# Designing a minibinder for archaeal ribonuclease P protein component 4

The target is ribonuclease P protein component 4, from Archaea: MESEKTMSRQNRKKNKDLSKKIAEERIQRLFELAQTNQEIHPERAQRYITLARLISMRYNVRLDREQKRSVCKHCYAYLVPGRNCRIRIKNGFVLTTCFECGKQRRIPYHRNDDKIQNE

The starting minibinder is: SEELEELREVLADMFELFVSLVNDYIEGGDDDDDDDDDEEFFRELLDENISLVDEFVELVEAEQ

Backbone model:
């Protein structure tokens, strides 16, 4: 019985490099789809965020700043201001409170960041 | 419809991820020290696949 290990090894390396690049693009797309669906299909939006998290964990792909801010660090809920979280600006900080778990995130505010204009 | 196309795209992404995990599992055979996390990840991914298929079927039936 011959072994196919050489082909398997080369395929595995190639798949890992390609998969990380594809995973990053898939994660971005899933976050965009979640935003599109959050008003009409909130359960679908949450499912897309959950899938993006699984892909991020599987391929060790870091979420970017905007993606990280839209997901609760504790319960991983997709944060939609006015529905399941509250955003406040106090004393030079942006405060986000997740109503699903009750935890709060505090981010320093700078004028160039422009986040206050979104409410 | 646009919703069906969206779900098809997401299903394709999940299928590729699932196949990648299965291939790693079969080829890896001998495993690192933290294989319990891989099994939990597998099960979670499978549950999401089932949920997505259920939603796809519901959408098809609603358009009938």
């Amino acid at each position: 019985m011959e072994s196919e290990k050489t082909m398997s090894r080369q395929n595995r390396k190639k798949n890992k490099d390609l998969s990380k690049k594809i995973a990053e693009e898939r994660i971005q797309r899933l976050f965009e789809l979640a935003q599109t669906n959050q008003e009409i299909h909130p359960e679908r939006a949450q499912r897309y965020i959950t899938l993006a998290r699984l892909i991020s964990m599987r391929y060790n792909v870091r979420l970017d700043r905007e993606q990280k801010r839209s997901v609760c660090k504790h319960c991983y809920a997709y944060l939609v201001p006015g529905r399941n979280c509250r955003i406040r600006i106090k004393n030079g900080f942006v405060l986000t409170t997740c109503f699903e778990c009750g935890k709060q995130r505090r981010i320093p505010y700078h004028r160039n960041d422009d986040k206050i204009q979104n409410e | 419809s646009e919703e069906l196309e969206e779900l098809r795209e997401v299903l394709a992404d999940m299928f590729e991820l699932f196949v990648s995990l299965v291939n790693d599992y079969i080829e890896g055979g001998d495993d690192d020290d933290d294989d319990d996390d891989d099994e939990e990840f597998f099960r979670e991914l499978l549950d999401e696949n089932i949920s997505l298929v259920d939603e796809f079927v519901e959408l098809v039936e609603a358009e009938q």

All structures and binding changes described here come from a computational model, and none has been observed in an experiment.

1. What happens when the binder's first helix takes two substitutions, valine 10 to aspartate and glutamate 27 to glutamine? Predicted binding is weaker, so the starting design remains the current lead. Neither it nor the variant can be placed reliably on the target, which leaves no contacts to compare. Putting a charge in place of a hydrophobic side chain may be costly, but the two substitutions cannot be judged separately.

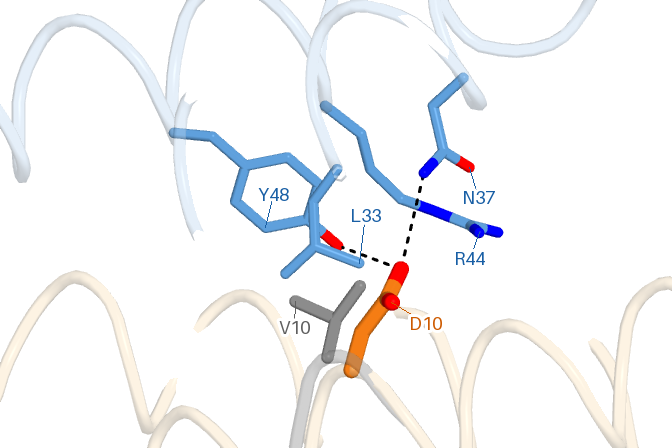
Binder valine 10 to aspartate, with the old binder laid onto the new pose, showing the old side chain in gray, the new in orange and target Leu33, Asn37, Arg44 and Tyr48 in blue. Dashes in these pictures mark polar contacts in a single prediction; some don't hold up in repeat predictions, and the text doesn't count them.

2. How does the binder respond to glutamate 48 to lysine, in its second helix? It is predicted to bind more weakly. The substitution keeps a long side chain but reverses its charge. A positive charge may be unwelcome here, although that is only an inference, since the binding geometry is uncertain before and after.

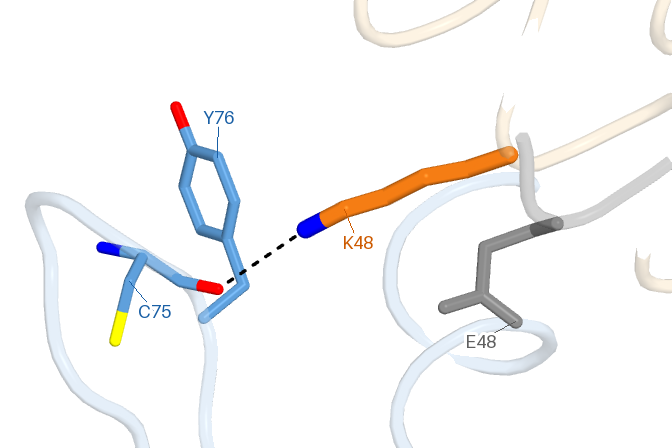
Binder glutamate 48 to lysine, with target Cys75 and Tyr76 and the old binder laid onto the new pose.

3. What follows from glutamate 3 to aspartate in the binder's first helix, together with leucine 52 to arginine in its second? The pair weakens predicted binding. One substitution shortens an acidic side chain, and the other exchanges a hydrophobic group for a positive charge. With neither design docking convincingly, it is unclear which matters more.

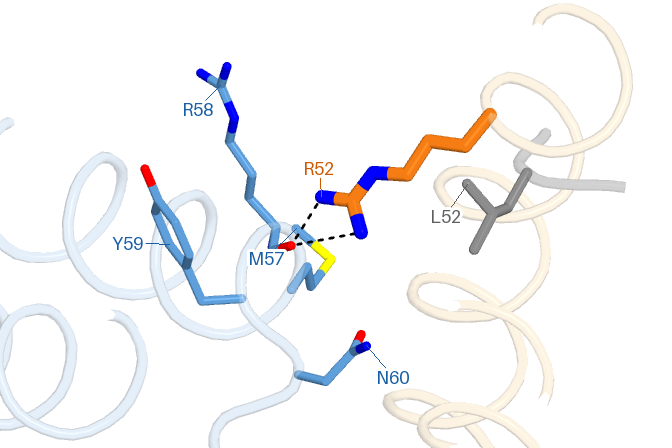
Binder leucine 52 to arginine, with target Met57, Arg58, Tyr59 and Asn60 and the old binder laid onto the new pose.

4. What is the effect of glutamate 6 to aspartate and leucine 17 to valine, both in the binder's first helix? Predicted binding becomes weaker. Each residue keeps its chemical class but loses a carbon, and both replacements are poorer helix formers. Lost reach or a less stable helix could be responsible, though no dependable contacts support either idea.

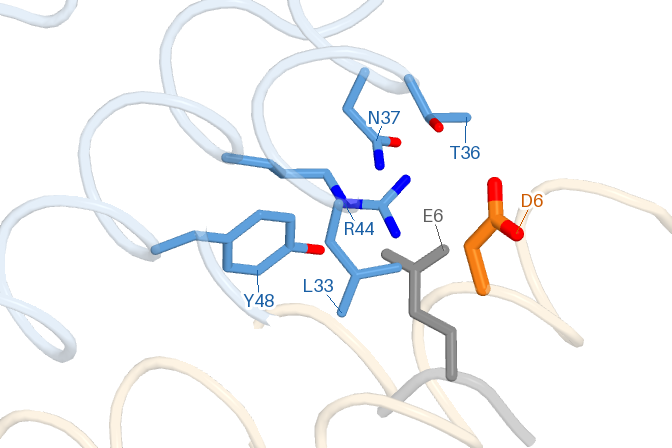
Binder glutamate 6 to aspartate, with target Leu33, Thr36, Asn37, Arg44 and Tyr48.

5. How does valine 10 to tyrosine fare in the binder's first helix? This trial gives weaker predicted binding, and the binder's placement stays unresolved. Tyrosine is much larger than valine and ends in a polar hydroxyl. Taken with the aspartate of trial 1, it suggests that position 10 may prefer something compact and nonpolar.

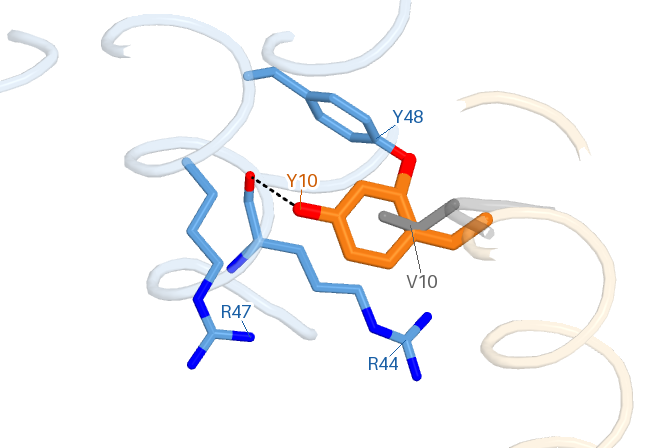
Binder valine 10 to tyrosine, with target Arg44, Arg47 and Tyr48 and the old binder laid onto the new pose.

6. What comes of glutamate 9 to phenylalanine and glutamate 27 to isoleucine, in the binder's first helix? Binding is predicted to be weaker. Two negative charges give way to hydrophobic groups without producing a well-defined complex. Reduced attraction to this arginine- and lysine-rich target is one possible cause.

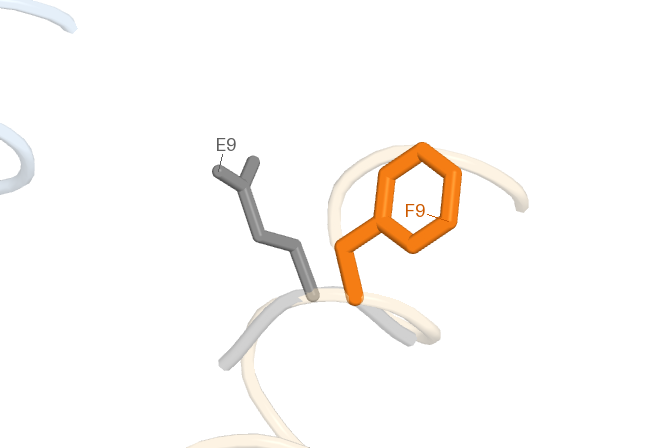
Binder glutamate 9 to phenylalanine, with the old binder laid onto the new pose and no target residue close enough to draw.

7. What if leucine 17 to isoleucine in the binder's first helix is combined with glutamate 48 to tryptophan in its second? Predicted binding is about the same, and neither substitution is kept. Unlike the current lead, the variant does take up a definite position: binder Ile17 rests against target Arg26 and Leu30, while binder Trp48 lies against target Arg47, Tyr48 and Leu51. A broad aromatic ring can cover such a mix of hydrocarbon and charged surfaces, but plausible contacts do not guarantee a predicted gain.

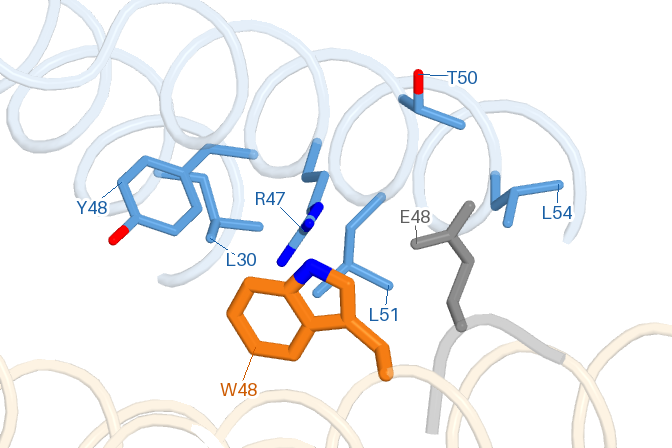
Binder glutamate 48 to tryptophan, with target Leu30, Arg47, Tyr48, Thr50, Leu51 and Leu54.

8. What does glutamate 55 to leucine do in the binder's second helix? It weakens predicted binding. Leucine suits a helix well but cannot form a salt bridge, so the missing charge is a likelier cause than damage to the helix. Neither design offers a trustworthy interface against which to check this.

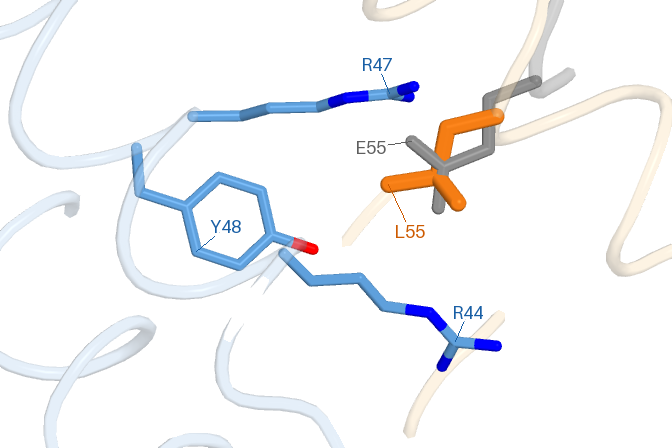
Binder glutamate 55 to leucine, with target Arg44, Arg47 and Tyr48.

9. How does glutamate 6 to glycine, in the binder's first helix, compare with the current lead? Its predicted binding is weaker, with no reliable contacts to explain why. Glycine removes the side chain and loosens the backbone. Like the aspartate in trial 4, it has less reach and less helical preference than glutamate, and either property might matter.

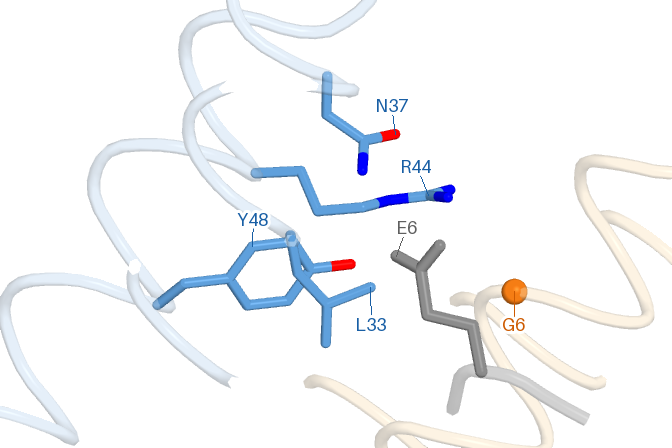
Binder glutamate 6 to glycine, with target Leu33, Asn37, Arg44 and Tyr48.

10. What results from aspartate 13 to glutamate in the binder's first helix? Predicted binding is essentially unchanged, and the current lead stays. The binding geometry is uncertain for both designs. Because the substitution adds a carbon while keeping the negative charge, this position appears to tolerate an acid of either length.

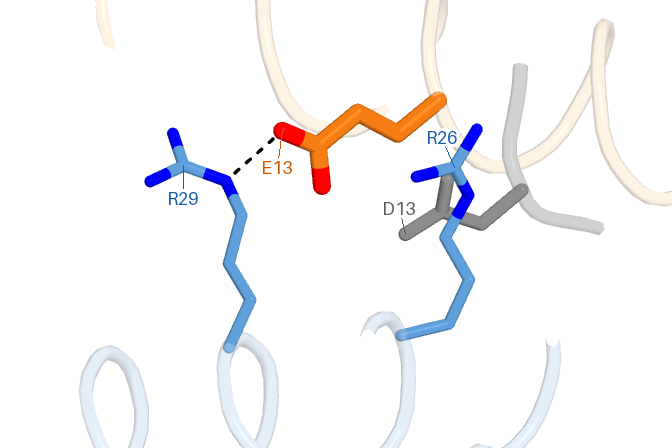
Binder aspartate 13 to glutamate, with target Arg26 and Arg29.

11. What happens with leucine 17 to glutamine in the binder's first helix? The variant is predicted to bind more weakly, and where it sits remains in doubt. Glutamine replaces a branched hydrocarbon tip with a polar amide. A need for a hydrophobic group of about leucine's size would fit this result and those with valine and isoleucine, though both of those came with a second substitution.

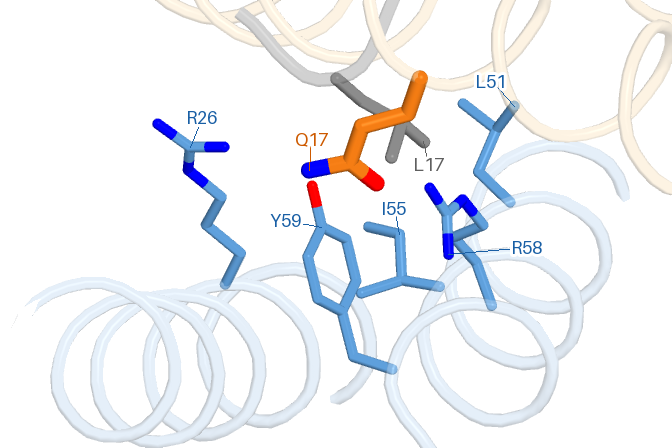
Binder leucine 17 to glutamine, with target Arg26, Leu51, Ile55, Arg58 and Tyr59.

12. How do glutamate 9 to aspartate and valine 10 to isoleucine fare in the binder's first helix? Together they make predicted binding weaker. Both are conservative, one removing a carbon from an acid and the other adding one to a hydrophobic group. Without a settled complex or a trial of either alone, the loss cannot be assigned.

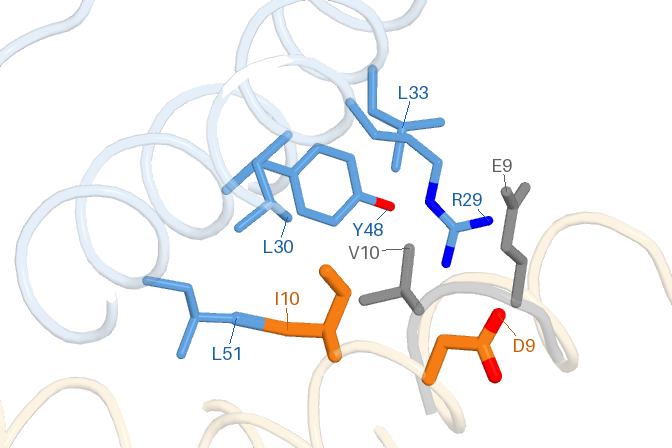
Binder valine 10 to isoleucine and glutamate 9 to aspartate, with target Arg29, Leu30, Leu33, Tyr48 and Leu51.

13. What is the result of valine 10 to leucine with methionine 14 to phenylalanine, a turn apart on the binder's first helix? Predicted binding comes out weaker, again without a credible docking arrangement. Both substitutions add hydrophobic bulk, and phenylalanine is more rigid than methionine, so crowding is conceivable. Every replacement of binder Val10 so far accompanies a loss, but only tyrosine is tested alone.

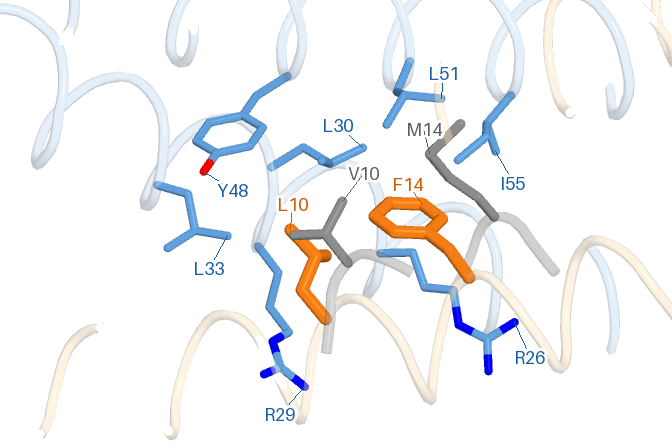
Binder valine 10 to leucine and methionine 14 to phenylalanine, with target Arg26, Arg29, Leu30, Leu33, Tyr48, Leu51 and Ile55.

14. What does leucine 7 to tyrosine do in the binder's first helix? Weaker binding is predicted, so the starting design is still the current lead. A larger, partly polar ring might fit poorly against the target or between the binder's own helices. The modelled complexes are too uncertain to distinguish these possibilities.

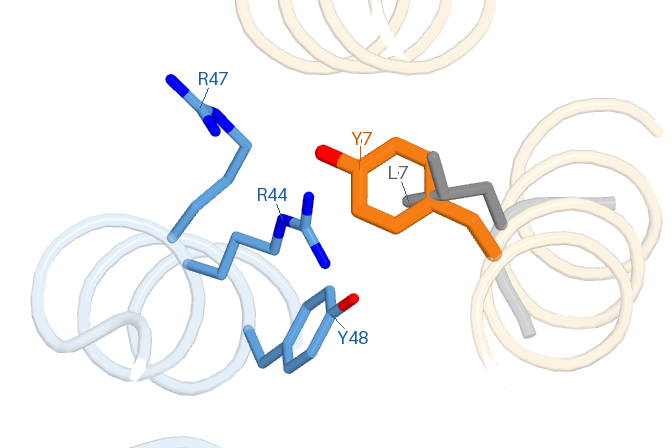
Binder leucine 7 to tyrosine, with target Arg44, Arg47 and Tyr48.

15. What does leucine 45 to phenylalanine do in the binder's second helix? Predicted binding is far stronger, and this variant becomes the current lead. Where the starting design has no dependable placement, the new one docks with binder Phe45 against target Leu51 and Ile55. These two residues lie a turn apart on a target helix and form a hydrophobic patch. The broad, nonpolar ring plausibly covers it more fully than leucine can, helping to fix the binder in place. As the only substitution in this trial, it can be credited with the gain.

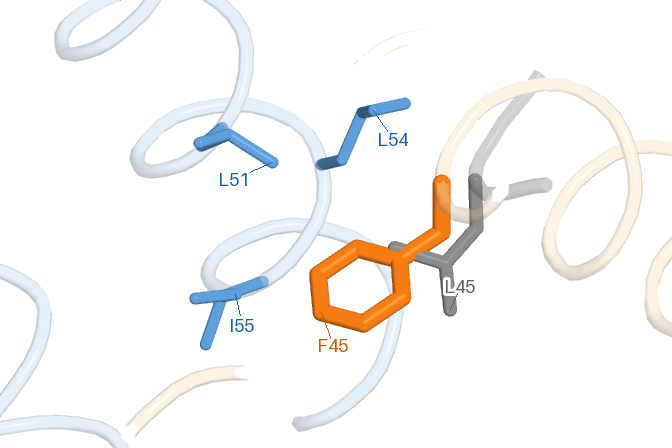
Binder leucine 45 to phenylalanine, with target Leu51, Leu54 and Ile55.

16. What comes of leucine 21 to methionine in the binder's first helix, together with glutamate 48 to glutamine in its second? The pair strengthens predicted binding, and both join Phe45 in the current lead. Binder Met21 touches target Arg58 and Tyr59, as the leucine does. Binder Gln48 keeps the glutamate's contacts with target Arg47, Thr50 and Leu51 but gives up its salt bridge to Arg47. Elsewhere, binder Met14 gains contact with target Leu30, while binder Phe45 loses contact with target Ile55. Flexible methionine may fit more comfortably, or a neutral amide may be easier to bury beside target Leu51 than a charge. Neither substitution is tested alone, so neither can take the credit.

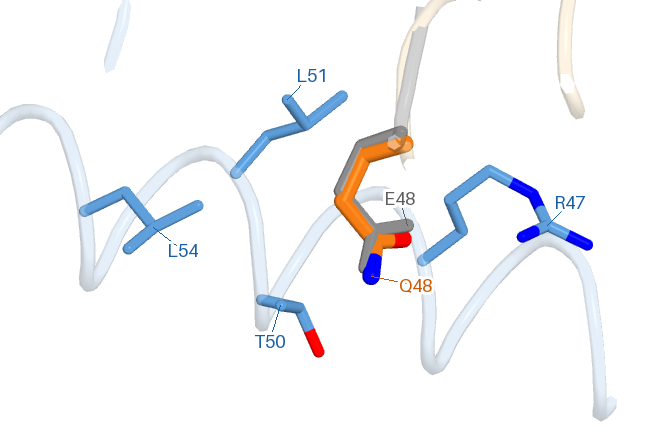
Binder glutamate 48 to glutamine, with target Arg47, Thr50, Leu51 and Leu54.

17. How does the binder respond to methionine 21 to tryptophan, in its first helix? Its predicted binding is far weaker, and the current lead keeps Met21. The methionine lies against target Arg58 and Tyr59, whereas the tryptophan finds no consistent partner and the binder shifts on the target. Since leucine and methionine both fit here, the rigid double ring is probably too bulky for the site.

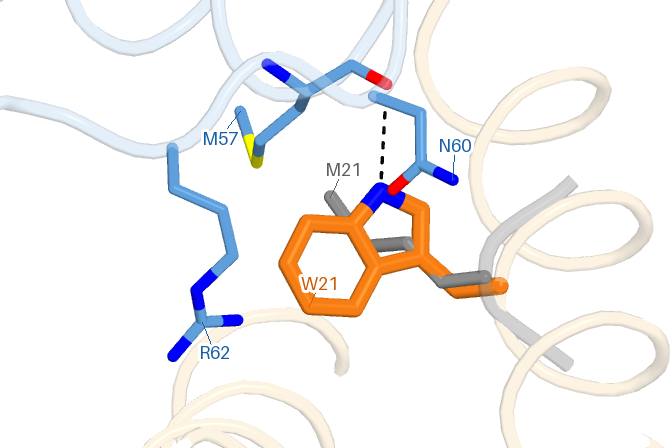
Binder methionine 21 to tryptophan, with target Met57, Asn60 and Arg62 and the old binder laid onto the new pose.

18. What follows from leucine 17 to aspartate in the binder's first helix and leucine 52 to glutamate in its second? Much weaker binding is predicted, and both are discarded. In the current lead, binder Leu17 nestles against target Arg26, Ile55 and Tyr59, and binder Leu52 touches target Arg47. The variant no longer has a reliable position at all. Acids might seem natural partners for those arginines, but arginine also offers a hydrocarbon stem for nonpolar contact. Losing such contact, or burying a charge beside target Ile55, may explain the result, though the share of each substitution is unknown.

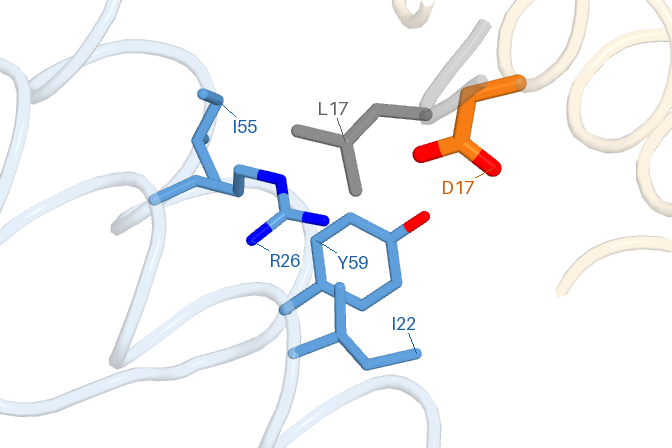
Binder leucine 17 to aspartate, with target Ile22, Arg26, Ile55 and Tyr59 and the variant laid onto the earlier design's pose.

19. What is the effect of glutamate 44 to serine in the binder's second helix? Predicted binding stays about level, so the current lead retains Glu44. Both side chains touch target Leu54, and in the variant binder Phe45 regains its contact with target Ile55. Position 44 thus seems to need neither glutamate's length nor its charge, and the recovered contact brings no evident net benefit.

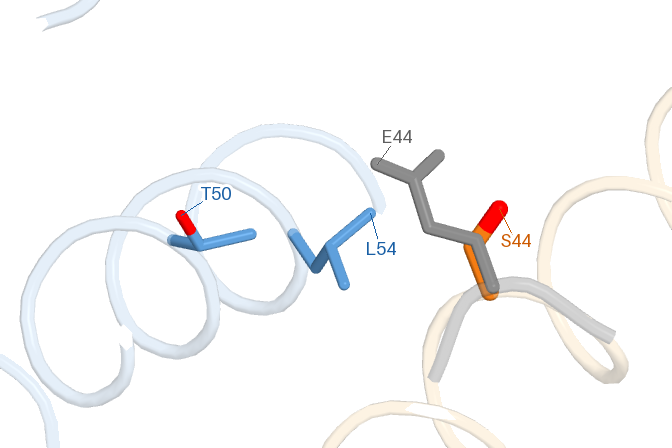
Binder glutamate 44 to serine, with target Thr50 and Leu54.

The best design overall comes from trial 16 and carries leucine 21 to methionine, leucine 45 to phenylalanine and glutamate 48 to glutamine. Its predicted binding is far stronger than that of the starting design, and its interface is modelled with confidence.

Its sequence is: SEELEELREVLADMFELFVSMVNDYIEGGDDDDDDDDDEEFFREFLDQNISLVDEFVELVEAEQ

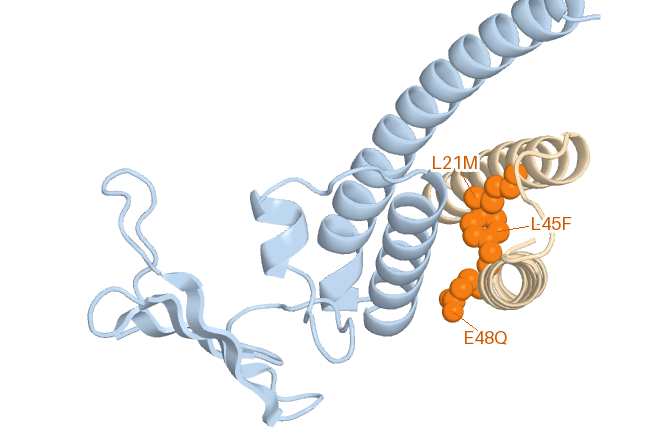
The whole final complex, with the target in pale blue, the binder in pale orange and the side chains that differ from the start as orange spheres.

The predictions favor a binder that covers the target's helical patch of Leu51, Leu54 and Ile55 with well-sized hydrophobic side chains. The clearest evidence is for phenylalanine at binder position 45, which meets target Leu51 and Leu54 in the final complex. Nearby, binder Phe41 lies against target Leu54 and Arg58, while binder Gln48 and Leu52 both touch target Arg47. Position 48 can do without its negative charge, and position 44 accepts serine as readily as glutamate.

On the binder's first helix, the predictions favor nonpolar groups of modest size. Binder Leu7 meets target Arg44, binder Val10 meets target Tyr48, and binder Met14 reaches target Leu30, Leu51 and Ile55. Binder Leu17 and Met21 extend this strip to target Tyr59.

Around that core, the modelled interface pairs binder acids with target arginines: Glu3 with Arg44, Glu9 with Arg29, Asp13 and Glu16 with Arg26, Asp38 with Arg58, and Glu55 with Arg44 and Arg47. Hydrogen bonds join binder Glu6 to target Asn37 and Tyr48, and binder Glu3, Ser20 and Ser51 to target His41, Tyr59 and Arg47, respectively. These contacts may explain the earlier losses at binder positions 6 and 55, though several of the others are never tested.

The predictions argue against bulky aromatic rings at binder positions 7, 10 and 21, a polar side chain at 17, lysine at 48, and removal of the glutamates at 6 and 55. A charge at 52 is also suspect, although it is tried only alongside other substitutions. What they favor overall is an aromatic ring at position 45, a closely fitted nonpolar surface around it, and an acidic rim facing the target's arginines.